Antibody Fv variants against a stress-response A/B barrel protein

The target is a bacterial stress-response A/B barrel domain-containing protein.

Target sequence: MIEHIVLLAWKEGTPHAEQERLLRELLALKEQIPGIVSVSGGENFSARSQGYHHGFLVTFKDRASLDAYGPHKAHQRVVAQLQPVLQSILVLDFERATE

Starting Fv, numbered sequentially along each chain: VH: QITLKESGPTLVKPTQTLTLTCTVSGFSLTDYSVHWIRQPPGKALEWLGVILSTGSTDYNAAFMSRLTITKDNSKNQVVLTMNNMDPVDTATYYCARLIYFSPEFNYWGQGTLVTVSS VL: DIQMTQSPSSLSASVGDRVTITCKASQDIIYTLAWYQQKPGKAPKLLIYDASNRQTGVPDRFSGSGYGTDFTFTISSLQPEDIATYFCQQDLLLSYTFGQGTKLEIK

Predicted starting complex, target first:
């Protein structure tokens, strides 16, 4: 299992409704892109946010699925919508640790 | 230990089809995508296209009418086919393992110069 | 597609000089910009990723900065081995696009 964690910071003045719409577009990718086991995401309510407004987590079945996800056309259409409103992004990719 | 190496003809006549083979080592084509990029002499690099770990392809719109990328996972080979070559297609052709959004893990082949002339 | 416009196209400088190269994106790419060094007959070598992060093994004299559309690459004190072509690349969108390059020579 491969975990893909994404933190999103929006440009100042981005409407909250647009932030939520774009998060829903990211969550909907599970139904469009093969190899996604689960998705989750939501608004960050931590005091230690470092300016990141939302978190997004994708669990992939394998490395090949992660490799195909980034360049997938459905993902690229969402990235193009993020481009004008995105302030910062942080990505963490890791293989699930075993006990 | 990760390597990519381009092989194929170095001279092609106008209108002919170019076929280049990228042989990879140190990683599996079932786990990673491979890209083709070219560089005409003295000019910018041009991204041609990609074949994903899944076998799906995507191409630069400027080349998609005459470009095909295929692979054989068991032979560790990725094949570029470009139809109707013209002298302006003279370039060094590279295959590369590029990881989207993580360029610090990219690996490039050494490149092969293809000259298109009569 | 995102177009990358790089300047200057060529540059001649002396050992020890500070060299500055710029790259402009046609659209906002935040900080998703890389700088490469390419020596004649060699594949490109990554120097800087995410606008300002040096790749492992890259000397401190190489640096980058920028955000949005305007990016700068600097060699703080030019060395003889720095003769190369330098170019930028955006990697926000999959259709990677590259600057046309800056040919750097030592006078």
């Amino acid at each position: 299992m491969i975990e893909h964690i994404v933190l999103l910071a929006w440009k100042e003045g981005t409407p909250h409704a647009e932030q939520e719409r774009l998060l829903r577009e990211l969550l909907a990718l599970k139904e469009q892109i093969p190899g996604i086991v689960s998705v989750s995401g939501g608004e960050n309510f931590s005091a230690r946010s470092q300016g990141y407004h939302h978190g997004f987590l994708v669990t992939f079945k394998d490395r090949a699925s992660l490799d195909a996800y980034g360049p997938h056309k459905a993902h690229q259409r969402v990235v193009a919508q993020l481009q004008p409103v995105l302030q910062s992004i942080l990505v963490l990719d890791f293989e699930r640790a075993t006990e | 230990q990760i390597t990519l190496k381009e092989s194929g003809p170095t001279l092609v006549k106008p209108t002919q089809t170019l076929t280049l083979t990228c042989t990879v080592s140190g990683f599996s084509l079932t786990d990673y995508s491979v890209h083709w990029i070219r560089q005409p002499p003295g000019k910018a690099l041009e991204w041609l296209g990609v074949i994903l770990s899944t076998g799906s392809t995507d191409y630069n719109a400027a080349f998609m009418s005459r470009l095909t990328i295929t692979k054989d996972n068991s032979k560790n080979q990725v094949v570029l086919t470009m139809n109707n070559m013209d002298p302006v297609d003279t370039a060094t052709y590279y295959c590369a393992r590029l990881i989207y959004f993580s360029p610090e893990f990219n690996y490039w082949g050494q490149g092969t110069l293809v000259t298109v002339s009569s | 597609d995102i177009q990358m416009t790089q300047s200057p196209s060529s540059l001649s400088a002396s050992v020890g000089d500070r060299v500055t190269i710029t790259c402009k994106a046609s659209q906002d790419i935040i900080y998703t910009l890389a700088w490469y060094q390419q020596k004649p007959g060699k594949a490109p070598k990554l120097l800087i990723y995410d606008a300002s992060n040096r790749q492992t093994g890259v000397p401190d004299r190489f640096s980058g900065s920028g955000y949005g559309t305007d990016f700068t690459f600097t060699i703080s004190s030019l060395q003889p081995e720095d003769i190369a072509t330098y170019f930028c690349q955006q990697d926000l969108l999959l259709s990677y696009t590259f600057g046309q390059g800056t040919k750097l020579e030592i006078k």

All structures and binding effects here are computed predictions, not measurements.

Step 1. With heavy-chain T54S and light-chain Y31F, predicted binding weakens sharply against the starting design, which serves as the reference. Heavy-chain T54 in CDR-H2 only grazes target A68. Light-chain Y31 in CDR-L1 rests against target S88 and hydrogen-bonds to both S88 and the backbone of I89. The variant has no reliable pose, so its contacts are unknown. Losing the tyrosine hydroxyl is a plausible cost, but the two substitutions cannot be separated. Neither is kept.

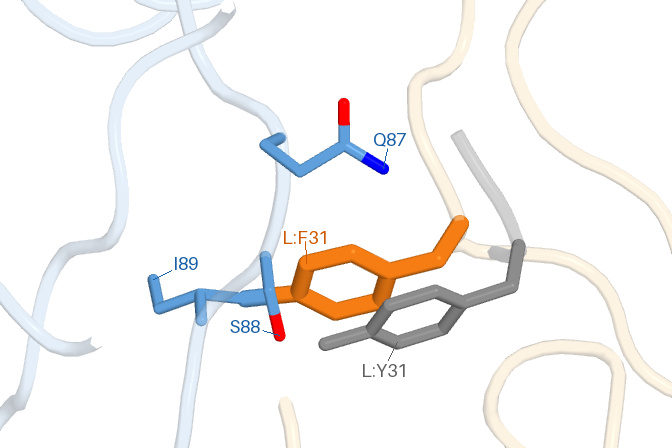
Light-chain Y31F near target Q87, S88 and I89, with the old side chain in gray, the new one in orange and target residues in blue. The close-ups each come from a single predicted structure, whose polar contacts are dashed; some don't hold up in repeat predictions, and the text doesn't count them.

Step 2. The pair heavy-chain Y32S and F101Y, compared with the reference, is predicted to reduce affinity greatly. Before the change, Y32 in CDR-H1 brushes target R63 and D67, while F101 in CDR-H3 packs against the target strand residues I89 and V91. Afterward the Fv cannot be placed with confidence. A hydroxyl may be unwelcome on that nonpolar patch, or removing the ring at position 32 may loosen CDR-H1. The reference stands.

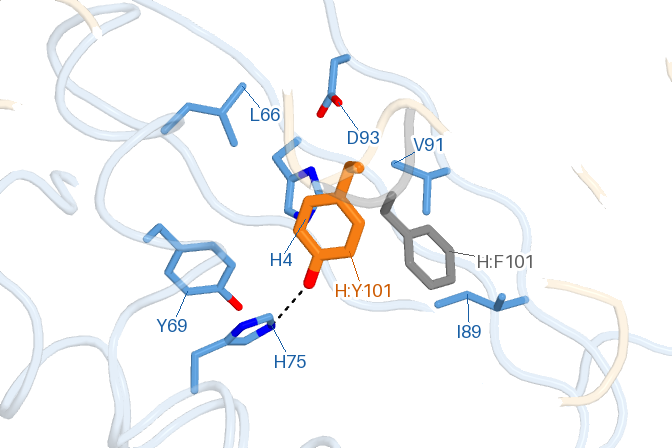
Heavy-chain F101Y among target residues including H4, L66, Y69, I89 and V91.

Step 3. When heavy-chain S33H and S53R are modeled, the complex is strongly destabilized. S33 in CDR-H1 hydrogen-bonds to target D67 through both backbone and side chain, and S53 in CDR-H2 bonds to the backbone of target A64. Both serines sit close against a helix, where larger side chains may not fit. No dependable pose emerges to show which substitution matters more, and both are dropped.

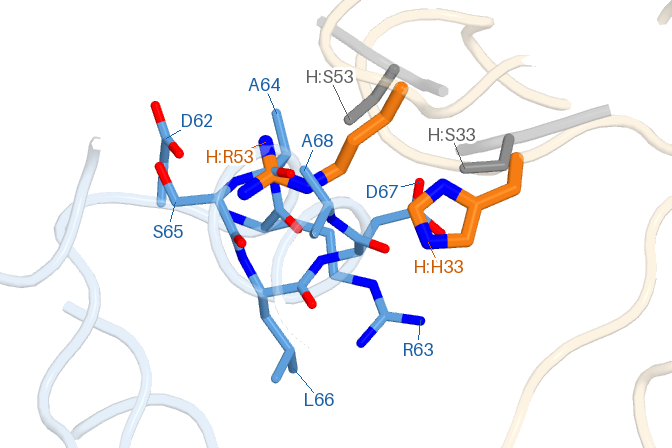
Heavy-chain S33H and S53R, overlaid on the reference pose, beside target D62 through A68.

Step 4. The predicted effect of heavy-chain Y100L on binding, judged against the reference, is a large reduction. Y100 in CDR-H3 lies against target G70 and Q76 and hydrogen-bonds to Q76. Glycine leaves an open patch on a helix that a flat ring can cover, and a shorter, branched leucine probably covers it poorly. The variant's own contacts are unresolved, and tyrosine stays.

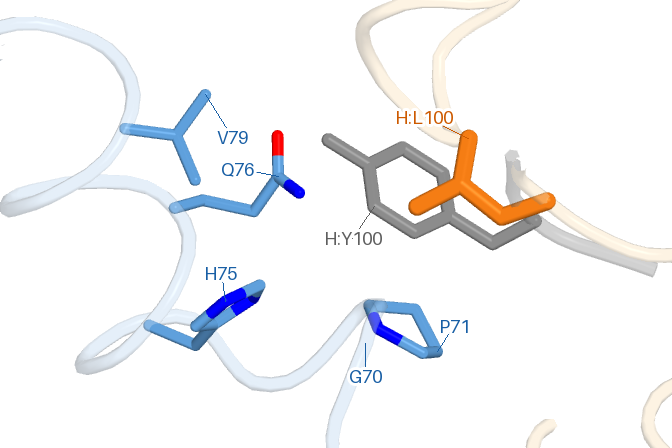
Heavy-chain Y100L, overlaid on the reference pose, near target G70, H75 and Q76.

Step 5. Think of heavy-chain Y100R as a major downgrade to predicted binding. Arginine is long and can donate hydrogen bonds, yet no credible arrangement replaces the tyrosine's contacts with target G70 and Q76. Taken with the leucine result, this suggests that the site favors an aromatic ring over hydrophobicity or hydrogen bonding alone. The reference is unchanged.

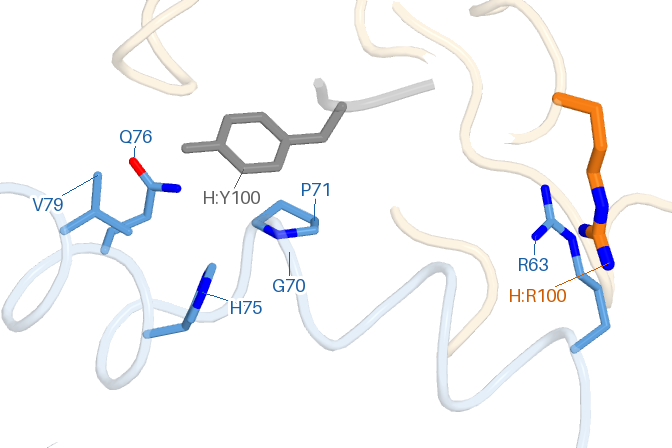
Heavy-chain Y100R, overlaid on the reference pose, near target R63, G70, H75 and Q76.

Step 6. Once heavy-chain S56E and light-chain T32I are in the sequence, predicted affinity is higher. Heavy-chain position 56 in CDR-H2 makes no stable target contact as either serine or glutamate at this stage. Light-chain position 32 in CDR-L1 goes from no stable contact to a light touch on target I89, while heavy-chain F101 loses its packing against target V91. These contacts do not explain the gain, and neither substitution can be credited alone. Both carry forward in the new reference.

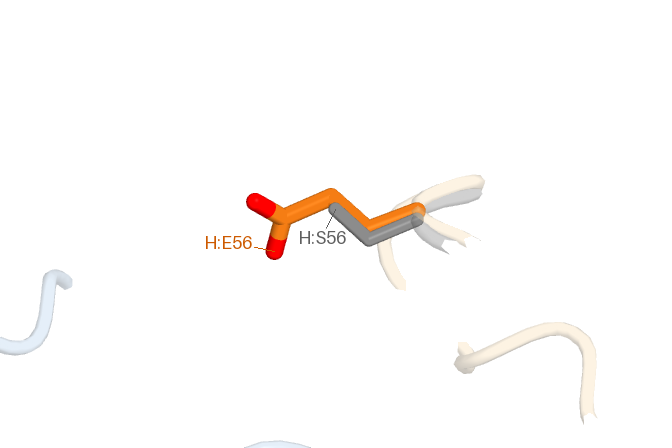
Heavy-chain S56E, with no target residue close enough to be drawn.

Step 7. With light-chain Q27H and D28K, computed binding falls steeply. In CDR-L1, Q27 only skims target Q83, whereas D28 forms a salt bridge with target K11 and a hydrogen bond from its backbone to Q83. Lysine would put a positive charge opposite K11. Repulsion is a reasonable inference, although the variant's pose is uncertain and Q27H may contribute. The pair is discarded.

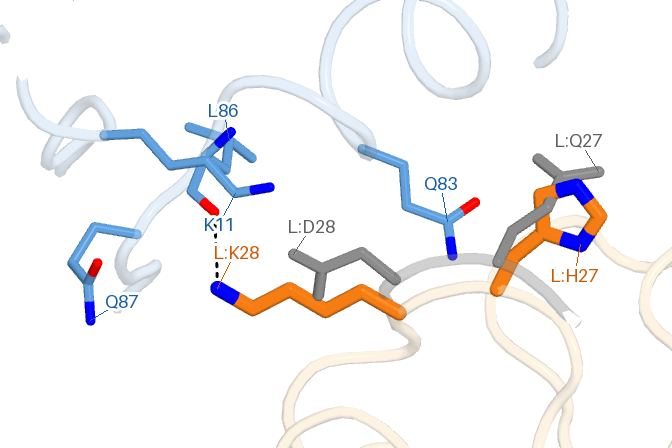
Light-chain Q27H and D28K with target K11, Q83, L86 and Q87.

Step 8. Heavy-chain S53K with light-chain I30H is predicted to reduce affinity far below that of the reference. Heavy-chain S53 sits against target A64 and hydrogen-bonds to its backbone, and light-chain I30 in CDR-L1 packs against target L86 and Q87. The variant yields no trustworthy placement. As in step 3, a long, basic side chain at position 53 may crowd the helix, but the more polar histidine could also be a poor partner for L86. Neither is retained.

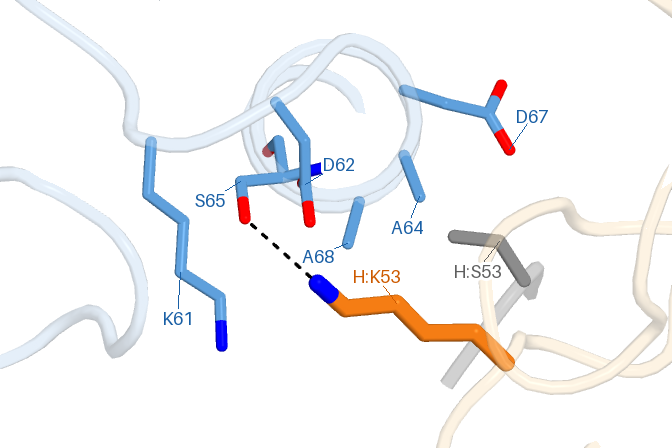
Heavy-chain S53K near target D62, A64, D67 and A68.

Step 9. When heavy-chain D31R and light-chain L93F are modeled, the complex is much less stable. Heavy-chain D31 in CDR-H1 has only glancing contact with target R63, A64 and D67, and light-chain L93 in CDR-L3 nestles against target V79 and A80. Arginine could repel R63, and phenylalanine could be too bulky for that helix face. Without a reliable pose, both readings remain open. The reference holds.

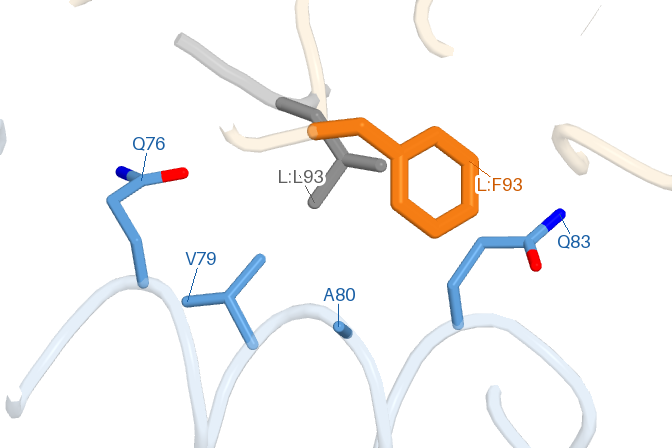
Light-chain L93F beside target Q76, V79, A80 and Q83.

Step 10. The computed effect of heavy-chain S33R and light-chain Y31H on binding is a severe reduction from the reference. The substitutions alter two hydrogen-bonding sites at once: heavy-chain S33 with target D67, and light-chain Y31 with target S88 and the I89 backbone. Arginine is much larger than serine, and histidine lacks tyrosine's reach, so either could disturb the fit. New contacts cannot be assigned, and both substitutions are set aside.

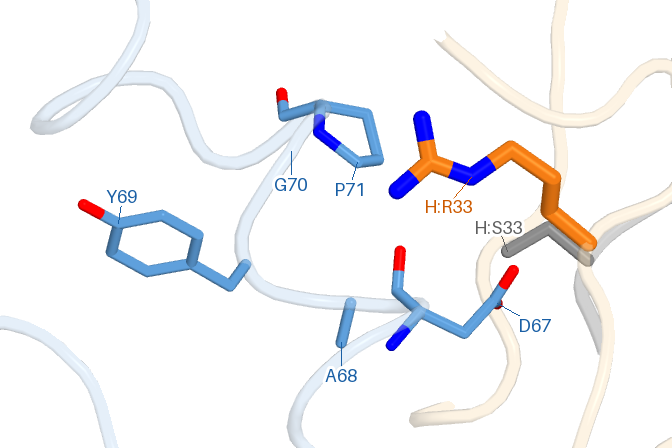
Heavy-chain S33R, overlaid on the reference pose, beside target D67 through P71.

Step 11. Light-chain I30F and Y31F together amount to a large downgrade in predicted binding. In the reference, I30 packs against target L86 and Q87, and Y31 hydrogen-bonds to the adjoining target strand. The variant has no well-defined pose. Y31F also appears in step 1, which makes it a suspect, but it is not alone in either variant. Little follows about whether position 30 accepts a ring, and the reference stays.

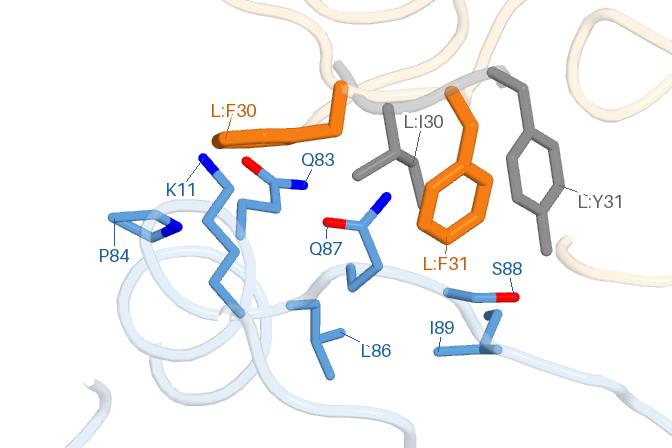
Light-chain I30F and Y31F near target Q83, L86, Q87, S88 and I89.

Step 12. Once heavy-chain S33R alone is in the sequence, expected affinity is far lower. The serine's hydrogen bonds to target D67 give way to no convincing bound arrangement, even though arginine could in principle pair with aspartate. This substitution is enough by itself to produce a loss like that in step 10. A tight space that suits a small hydrogen-bonding residue would also fit the histidine variant in step 3. Serine is kept.

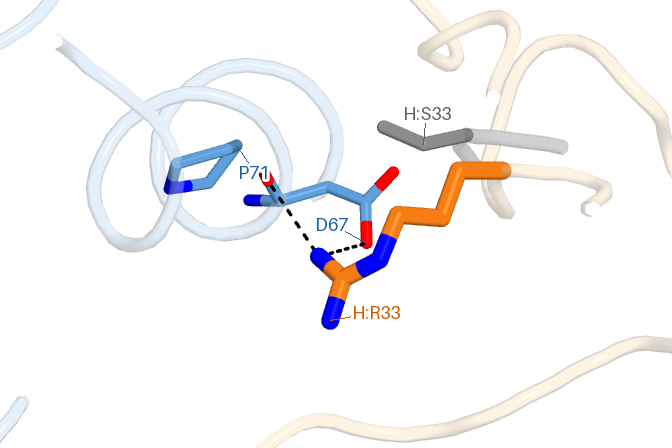
Heavy-chain S33R with target D67 and P71.

Step 13. With heavy-chain Y32F and light-chain D28Q, modeled binding weakens greatly. In the current reference, heavy-chain Y32 hydrogen-bonds to target R63, and light-chain D28 retains its salt bridge to target K11. The substitutions remove a hydroxyl and a negative charge, so each may cost a polar contact. The variant's placement is too uncertain to apportion the loss, and neither carries forward.

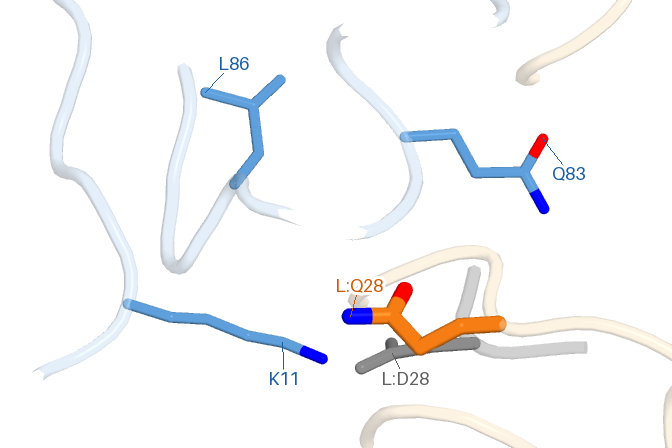
Light-chain D28Q near target K11, Q83 and L86.

Step 14. Heavy-chain F105E, compared with the reference, is predicted to enhance affinity greatly. Neither phenylalanine nor glutamate at this CDR-H3 position makes a persistent target contact. Elsewhere, heavy-chain F101 regains its packing against target V91, while the hydrogen bonds from heavy-chain Y100 to target Q76 and from light-chain Y31 to target S88 disappear. Direct contacts do not account for so large a gain, and an indirect effect on the shape of CDR-H3 is one possibility. This variant becomes the reference.

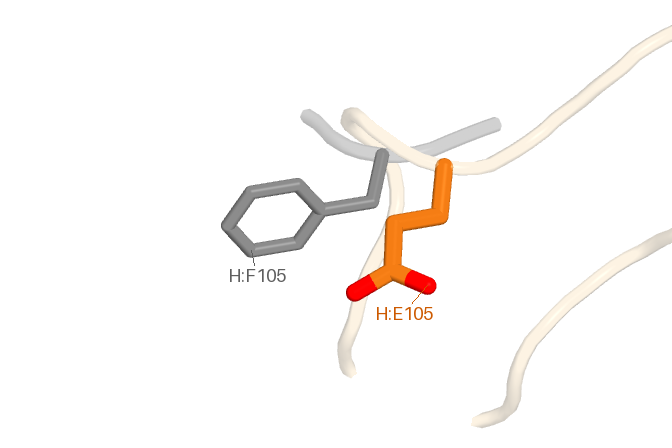
Heavy-chain F105E, with no target residue near enough to appear.

Step 15. When light-chain I30W is modeled, the complex is stabilized. In the reference, isoleucine packs only against target L86. Tryptophan spreads across target L82, Q83, L86 and I89 and hydrogen-bonds to the L86 backbone, so its broad ring and NH donor probably both help. Heavy-chain F101 also shifts from target I89 and V91 to H4, L66 and Y69, and light-chain Y31 stops packing against target S88. The smaller histidine and phenylalanine tried here each came with a second substitution, so those losses did not rule out a ring. W30 joins the reference.

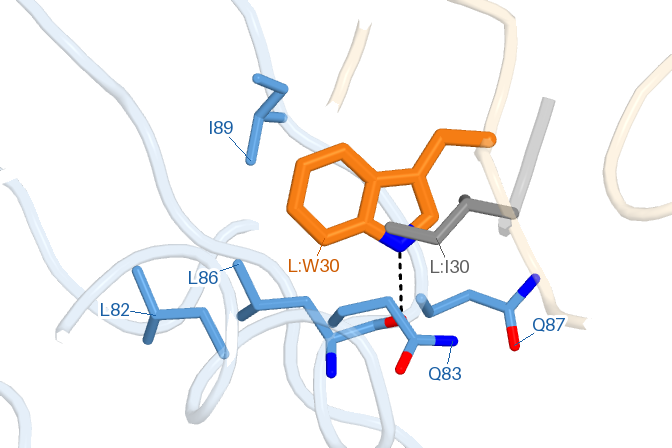
Light-chain I30W among target L82, Q83, L86, Q87 and I89.

Step 16. The predicted effect of light-chain Y31V, judged against the reference, is a large reduction in binding. Tyrosine now rests against target I89, whereas valine makes no lasting target contact and is probably too short to reach the strand. Heavy-chain S53 gains a hydrogen bond to the target A64 backbone, but packing is lost between heavy-chain D31 and target A64 and between light-chain L93 and target Q83. Y31 stays.

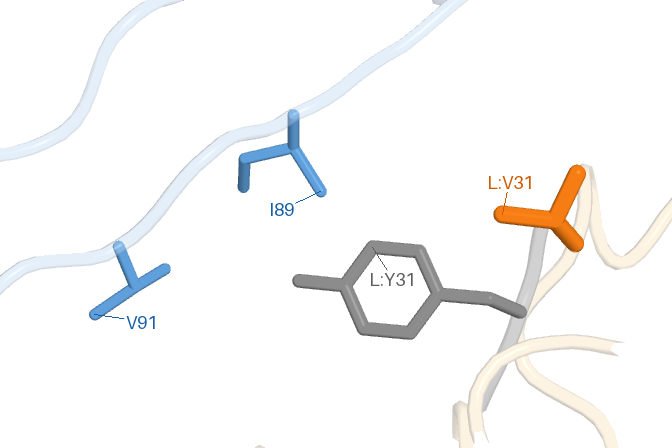
Light-chain Y31V beside target I89 and V91.

Step 17. Think of heavy-chain I99K as a steep downgrade to computed binding. This CDR-H3 position only grazes target D67 as either isoleucine or lysine, and no salt bridge appears. The contacts leave the loss unexplained, though a charge here might disturb the loop's own packing. The substitution is not kept.

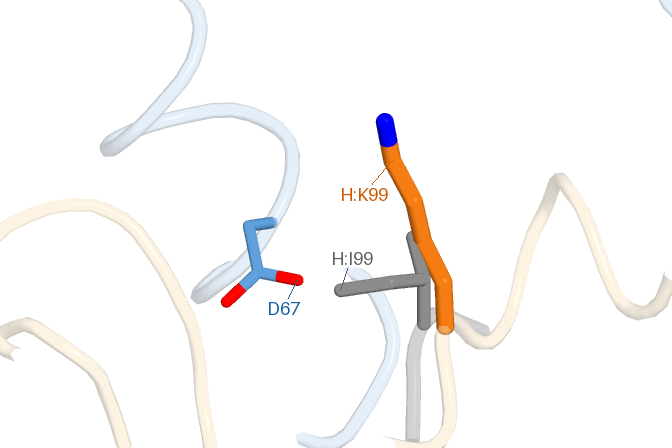
Heavy-chain I99K near target D67.

The best design overall comes from step 15. It carries heavy-chain S56E and F105E with light-chain T32I and I30W, has a confidently modeled interface, and is predicted to bind far better than the starting Fv.

Final sequence: VH: QITLKESGPTLVKPTQTLTLTCTVSGFSLTDYSVHWIRQPPGKALEWLGVILSTGETDYNAAFMSRLTITKDNSKNQVVLTMNNMDPVDTATYYCARLIYFSPEENYWGQGTLVTVSS VL: DIQMTQSPSSLSASVGDRVTITCKASQDIWYILAWYQQKPGKAPKLLIYDASNRQTGVPDRFSGSGYGTDFTFTISSLQPEDIATYFCQQDLLLSYTFGQGTKLEIK

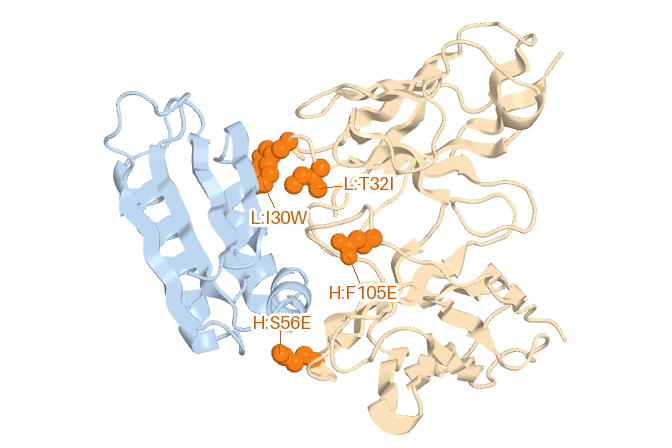
The whole final complex, with the target in pale blue, the binder in pale orange and side chains that differ from the start as orange spheres.

Against this target, the predictions favor broad aromatic and aliphatic packing. Heavy-chain Y100 covers target G70 and H75, and heavy-chain F101 meets those residues along with H4, L66 and Y69. Light-chain W30 spans the target patch around L82, L86 and I89, with light-chain Y31 also on I89. The light-chain leucines at 92, 93 and 94 line the target surface from P71 to Q83.

Around this core, the favored polar contacts are a small serine at heavy-chain 33 for target D67 and an acidic residue at light-chain 28 for target K11, although the latter is varied only in pairs. Light-chain framework Y67 hydrogen-bonds to target S88 and the Q87 backbone, and heavy-chain E56 bonds to target H72 in the final model. Glutamate is also favored at heavy-chain 105 despite making no steady contact.

The predictions argue against replacing the rings at heavy-chain 100 or light-chain 31 with nonaromatic side chains, and against placing long, basic residues at heavy-chain 33 or 99 merely because target D67 is nearby. Less firmly, since the evidence comes from paired substitutions, they favor keeping heavy-chain 53 small and heavy-chain 101 nonpolar.